Researcher: The target is a PqqD family chaperone from lasso peptide biosynthesis in Actinomycetes, possibly just one domain, and the binder is a 93-residue minibinder.

Target: MRLRTDVSTADTDDGAVLLDERAGRYWQLNPTGALVLRLLLEGTAPHRVAQALAERHTVGTERAAADVAALLRHLRTAGLVTDDTRSRP

Starting binder: PKKFLRIIYLGKNGGGIYGYIFYEAPIESEEVWKIVKKILPALKGDIELGKKELEELLNELKELDEPAYIVMKALYNKYEKDYSKKDLEKFLQ

Co-folded model of the target and the binder:
Amino acid sequence: MRLRTDVSTADTDDGAVLLDERAGRYWQLNPTGALVLRLLLEGTAPHRVAQALAERHTVGTERAAADVAALLRHLRTAGLVTDDTRSRP
Amino acid sequence: PKKFLRIIYLGKNGGGIYGYIFYEAPIESEEVWKIVKKILPALKGDIELGKKELEELLNELKELDEPAYIVMKALYNKYEKDYSKKDLEKFLQ
Repeated sequence: MRLRTDVSTADTDDGAVLLDERAGRYWQLNPTGALVLRLLLEGTAPHRVAQALAERHTVGTERAAADVAALLRHLRTAGLVTDDTRSRP
Repeated sequence: PKKFLRIIYLGKNGGGIYGYIFYEAPIESEEVWKIVKKILPALKGDIELGKKELEELLNELKELDEPAYIVMKALYNKYEKDYSKKDLEKFLQ
């Protein structure tokens, strides 16, 4: 997973921000969302991201996995990310 | 109305609410968008804009659209930090 070239991002003390330079839209994420985004951008598999969330919070791994998938879905629906081209469709 | 504000709570724990927030907002003002379009290329180095001019544009943005200012200030701080790191590396060589 990668950000679109036209998407700028910066970490903040309170989470992260993203700007879609083409659409003129911006997003703010809290610390949890920023962590998930950072790990996904680093190439961490979603199930490993969910494990990290479960370890950091008192939440089951299944719930964490659903929440990681939900954030990823929101990023995709907003048009902020592209998939890794390593796998064939 | 706005097509934004998504607060996603991933679950609860005994000590609080576990979740993430995905706040989305359009840049609704053409005036605000013009300011953003001046700042962003300058931060990336695509155009030259003085540091004083950048700060004046950021302050103007803060008065017009504070959410947009928050985003642009974070980007400004990121690029300023990267620049300062390069200067330090030169000094240490």

Where do they meet?

Modeller: The binder's second strand pairs with the target's Gly24 to Asn30 stretch and reaches the helix bearing Asp67, Leu71 and His74. Binder helices cover the neighbouring sheet around target Val17 and Tyr26. All structures and outcomes here are computed, and experiments might disagree.

Researcher: Take Y20I with I21A, in that strand. Binder Tyr20 touches target Gly33, Asp67 and Leu71, hydrogen bonding to Leu71's backbone, while binder Ile21 contacts target Asn30. Is this variant predicted to bind more strongly than the start?

Modeller: Yes, and it becomes the template, our best design so far. Ile20 loses that hydrogen bond but adds target Thr32, and Ala21 gains a backbone-to-backbone bond with Asn30. Better strand pairing may help, though neither substitution is tested alone.

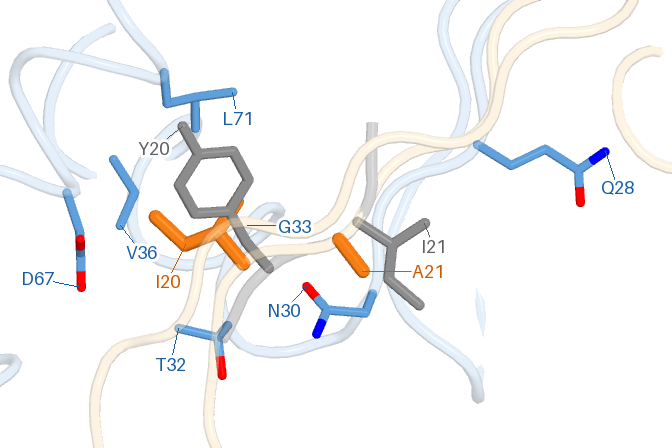
Y20I and I21A near target Asn30, Thr32, Asp67 and Leu71, with old side chains gray, new ones orange and target residues blue. The close-ups each come from a single predicted structure, whose polar contacts are dashed; some don't hold up in repeat predictions, and the text doesn't count them.

Researcher: In the binder's first strand, Tyr9 grazes target Arg63 and Asp67. Is predicted binding preserved with Y9N?

Modeller: Yes, essentially, and the template stays. Asn9 hydrogen bonds to Asp67, perhaps just compensating for the lost ring.

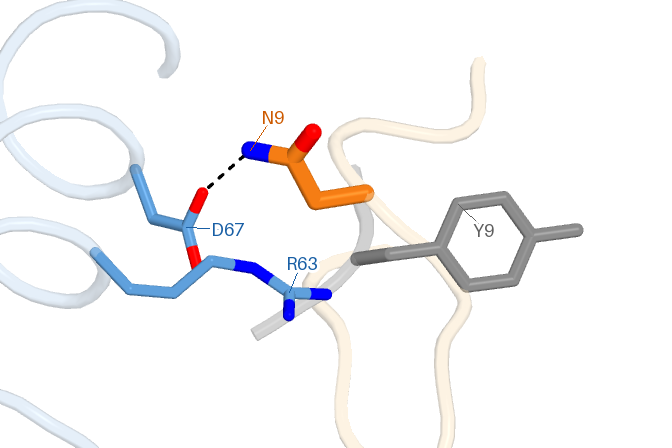
Y9N with target Arg63 and Asp67.

Researcher: Ala74, in the binder's third helix, rests against target Val17. Weaker or stronger in the model with A74L?

Modeller: Much weaker, with no reliable bound arrangement. Leucine probably needs more room than the target's sheet leaves here.

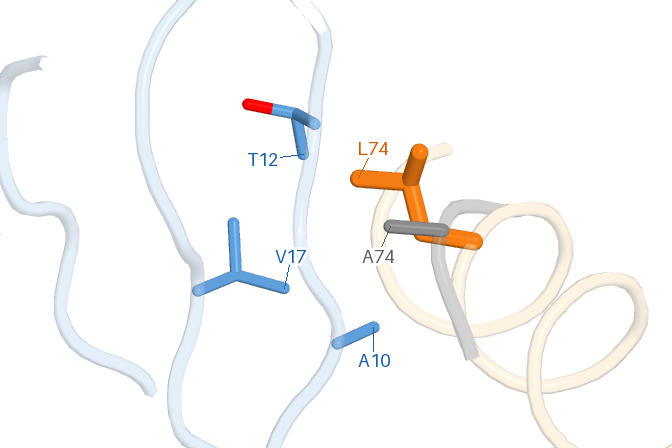
A74L with target Ala10, Thr12 and Val17.

Researcher: Binder Phe22 sits among target Trp27, Leu29, Leu71 and His74, and binder Leu75 against target Ser8, Thr9 and Leu19. Do F22N and L75T together make the modelled binder stickier?

Modeller: No, far less sticky, and its placement is uncertain. Smaller polar side chains presumably leave both hydrophobic patches poorly covered, but either could be responsible.

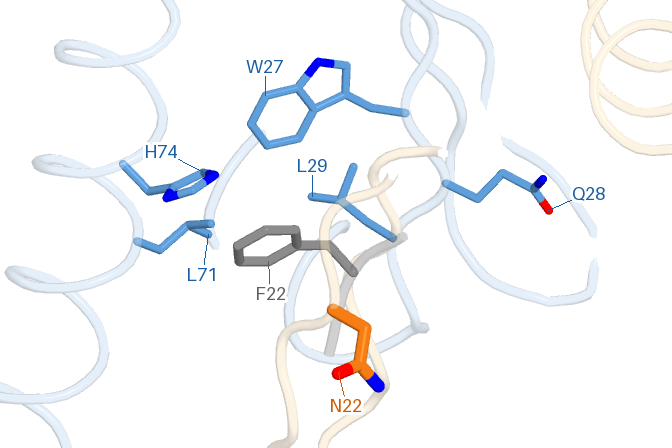
F22N, with the variant laid onto the earlier design's pose, beside target Trp27, Leu29, Leu71 and His74.

Researcher: Trp33, in the binder's first helix, lies on target Glu21 and Gly24. How does W33Q look for predicted binding?

Modeller: Poor; it deteriorates. Gln33 makes no lasting target contact. Glycine leaves its backbone exposed, and a broad ring probably covers that better than a flexible amide.

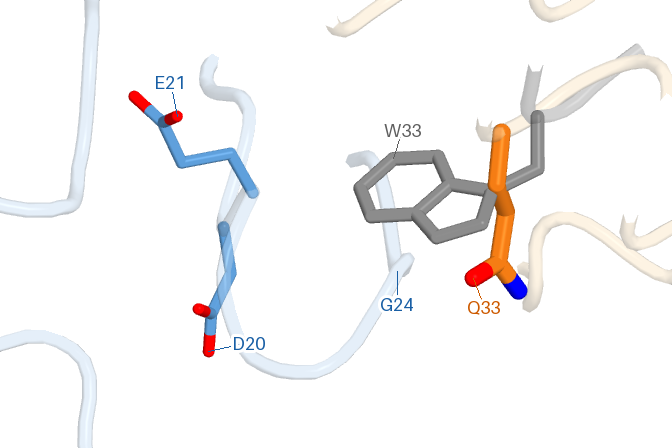
W33Q with target Asp20, Glu21 and Gly24.

Researcher: Now V71F with L75Y, in the third helix. Binder Val71 touches target Val17 and Tyr26, and Leu75 meets target Ser8, Thr9 and Leu19. Is this a stronger predicted binder than the template?

Modeller: No, much weaker, and no dependable complex emerges. The added rings may hold the helix off the sheet, though their effects can't be separated.

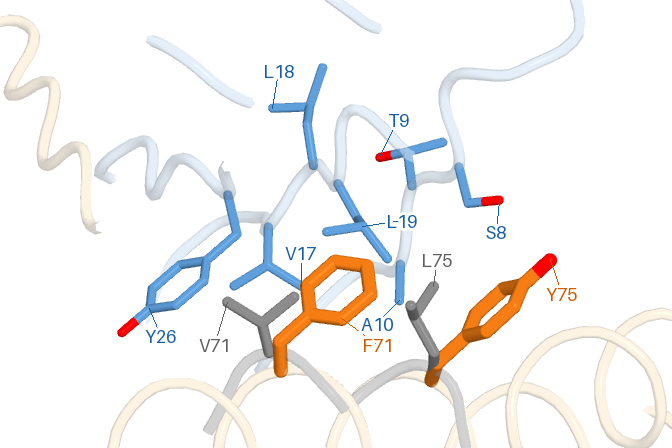
V71F and L75Y with target Ser8, Thr9, Val17, Leu19 and Tyr26.

Researcher: Binder Gly19 and Ala25 hydrogen bond through their backbones to target Asn30 and Tyr26 respectively, and Ala25 also leans on that tyrosine. Does modelled binding survive G19W with A25F?

Modeller: It's reduced. Those bonds persist and Phe25 adds target Gln28, but binder Ile8 leaves target Ala70 and binder Pro26 leaves target Arg25. The extra bulk may shift the strand, though the contacts don't settle it.

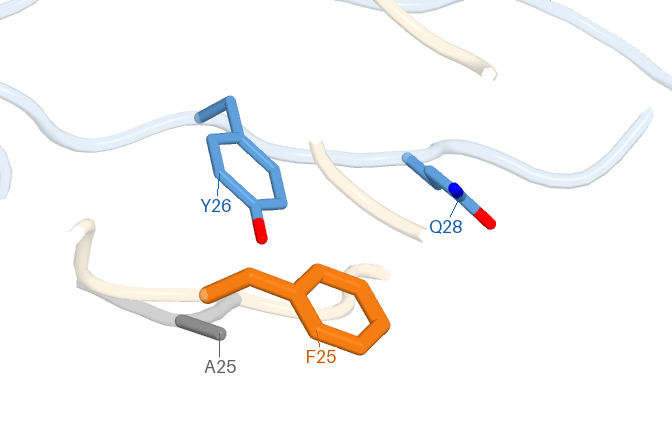
A25F with target Tyr26 and Gln28.

Researcher: Pro26 ends that binder strand, against target Arg25. Is P26E expected to be weaker or stronger?

Modeller: Stronger, making it the new template. Glu26 stays against Arg25 and adds a salt bridge, so complementary charge is the likely reason. Elsewhere, binder Asn13 gains a hydrogen bond to target His57's backbone, while some packing along the strand is lost.

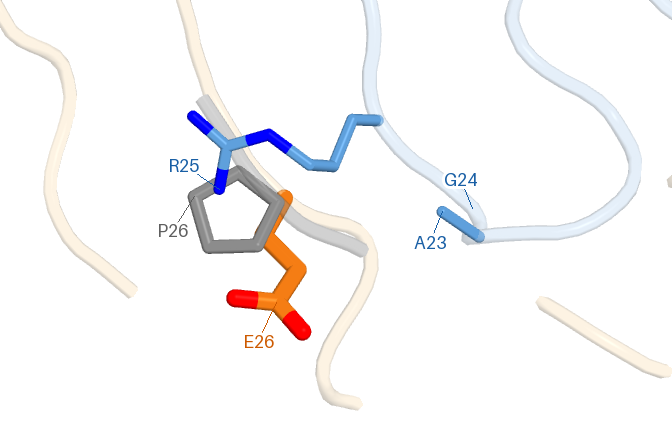
P26E with target Ala23, Gly24 and Arg25.

Researcher: Binder Ala68 and Val71 both touch target Tyr26, and Val71 also meets target Val17. Do A68V and V71Y make the binder stickier in the model?

Modeller: No, far less sticky, with no trustworthy placement. Both variants with a ring at binder position 71 fare badly, which suggests crowding there, although each carries another substitution.

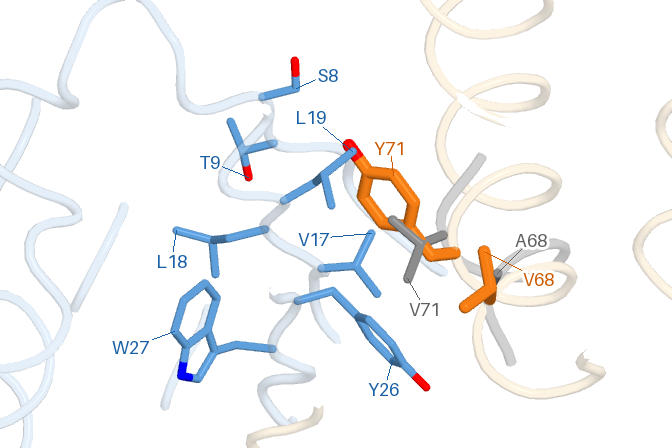
V71Y and A68V with target Val17, Leu19 and Tyr26.

Researcher: In this template, binder Tyr9 rests on target Arg63 and Asp67. What is the binding forecast for Y9E?

Modeller: Poor; binding declines. Glu9 holds no stable target contact, even with Arg63 nearby. Neutral asparagine is tolerated here, so repulsion from Asp67 is a plausible cause.

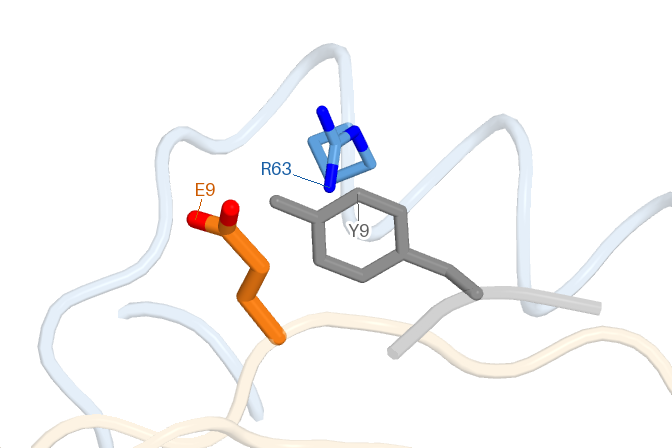
Y9E beside target Arg63, with the old binder laid onto the new pose.

Researcher: Binder Ala21 hydrogen bonds through its backbone to target Asn30. Does A21E beat the template in predicted strength?

Modeller: No, it's weaker. Glu21 keeps those bonds and lies against Asn30, but binder Ile8 loses target Asp67, Ala70 and Leu71. That loss may matter, although the local contacts don't explain it.

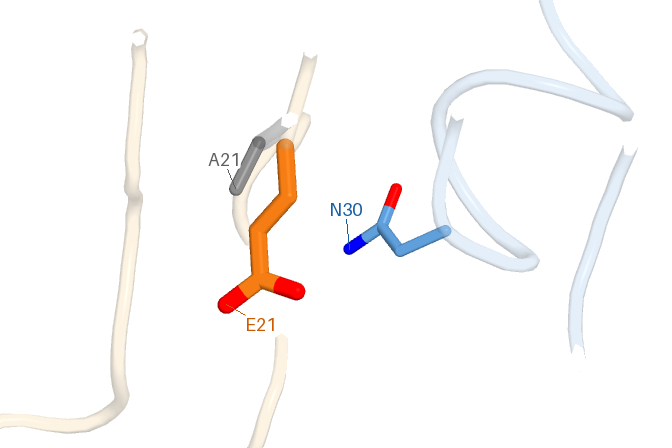
A21E with target Asn30.

Researcher: Consider A21Y with F22D, replacing that same Asn30 partner and the binder ring among target Trp27, Leu29, Leu71 and His74. Is computed binding preserved?

Modeller: No, it's greatly reduced, and the binder shifts. Tyr21 loses the Asn30 bonds and only brushes His74, which is also all that Asp22 retains. A charge in the hydrophobic pocket is the likelier culprit, though it isn't isolated.

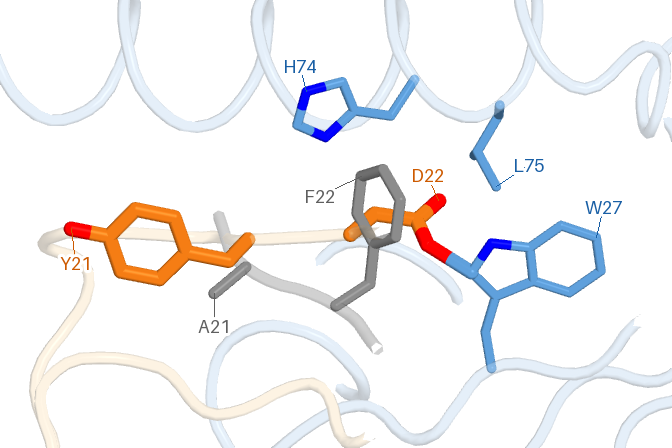
F22D and A21Y near target Trp27, His74 and Leu75, with the old binder laid onto the new pose.

Researcher: Back to binder Trp33, on target Glu21 and Gly24. Weaker or stronger by prediction with W33T?

Modeller: Much weaker. Like glutamine, threonine keeps no consistent hold on the target, again suggesting that this surface needs the large ring.

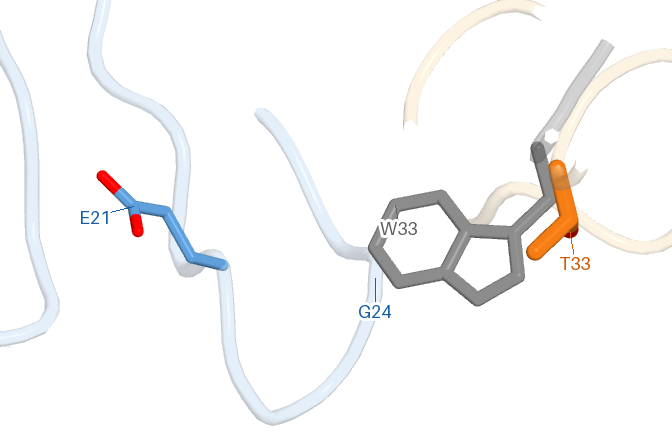
W33T with target Glu21 and Gly24.

Researcher: Binder Ile8 lies on target Asp67, Ala70 and Leu71, while binder Ala74 now only skims target Ala10 to Thr12 and Val17. Are I8R and A74S expected to make it stickier?

Modeller: No, far less sticky. Arg8 finds no lasting partner, whereas Ser74 skims the same residues as before. Lost hydrophobic packing at position 8 seems likelier, but serine may contribute.

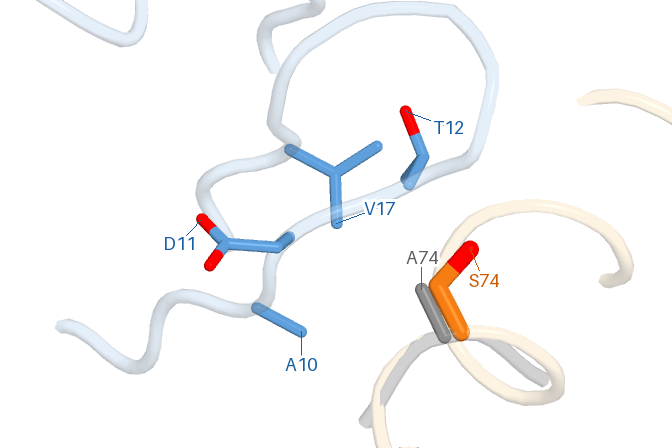
A74S with target Ala10, Asp11, Thr12 and Val17.

Researcher: Binder Pro1 has no regular target contact, and binder Ala68 touches target Tyr26. How do P1S and A68L look for modelled binding?

Modeller: Promising: it improves, and this becomes the template. Leu68 lies on Tyr26, Ser1 just grazes it, and binder Pro67 gains a backbone hydrogen bond to target Gln28. Leucine may cover the ring more fully, but the gain belongs to the pair.

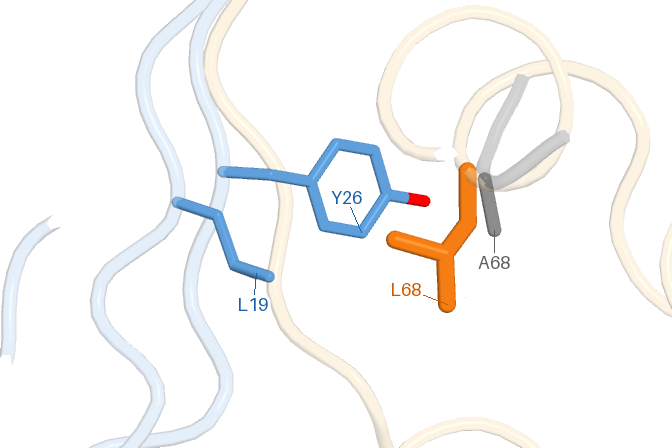
A68L with target Leu19 and Tyr26.

Researcher: Take A21Y with K44H. Binder Ala21 bonds to target Asn30, and Lys44, in the binder's first helix, forms a salt bridge with target Glu21. Is this variant a stronger predicted binder than the template?

Modeller: Yes, stronger, and both substitutions are kept. Binder Tyr21 retains the backbone bonds and also rests on Asn30, while His44 hydrogen bonds to target Glu21 in place of the salt bridge. Either could supply the gain. Tyrosine evidently can fit here, which strengthens the suspicion against F22D.

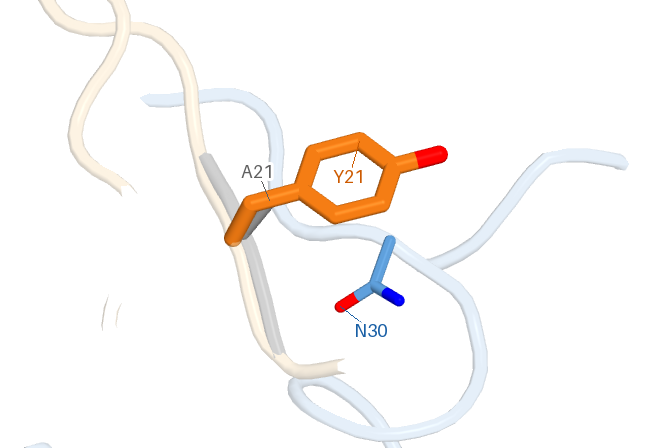
A21Y with target Asn30.

Researcher: Which design comes out best overall?

Modeller: That last variant, carrying P1S, Y20I, I21Y, P26E, K44H and A68L relative to the start. Its predicted binding is far better, and its interface is confidently modelled.

Final binder: SKKFLRIIYLGKNGGGIYGIYFYEAEIESEEVWKIVKKILPALHGDIELGKKELEELLNELKELDEPLYIVMKALYNKYEKDYSKKDLEKFLQ

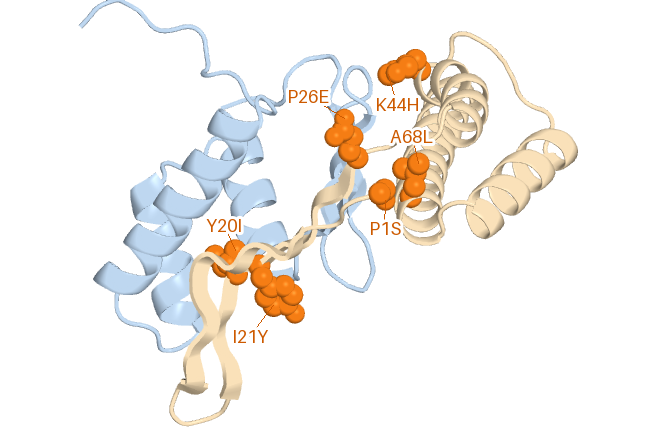
The final complex, target pale blue and binder pale orange, with side chains that differ from the start as orange spheres.

Researcher: So what does this target want from a binder?

Modeller: The predictions favor a strand paired along target Gly24 to Asn30, with hydrophobic support on either side. On the binder, that means Phe22 in the pocket by target Trp27 and Leu29, Ile8 against the target helix, and Trp33 over target Gly24. Against the target's sheet they favor small Ala74 and aliphatic Leu68, Val71 and Leu75. Polar partners suit the charged residues: binder Glu24 and Glu26 by target Arg25, and binder His44 by target Glu21.

They disfavor glutamate at binder positions 9 and 21, small or polar replacements for Trp33, and bulk at 74. On evidence from paired substitutions only, they also argue against polar or charged residues at 8 and 22, and rings at 71 and 75.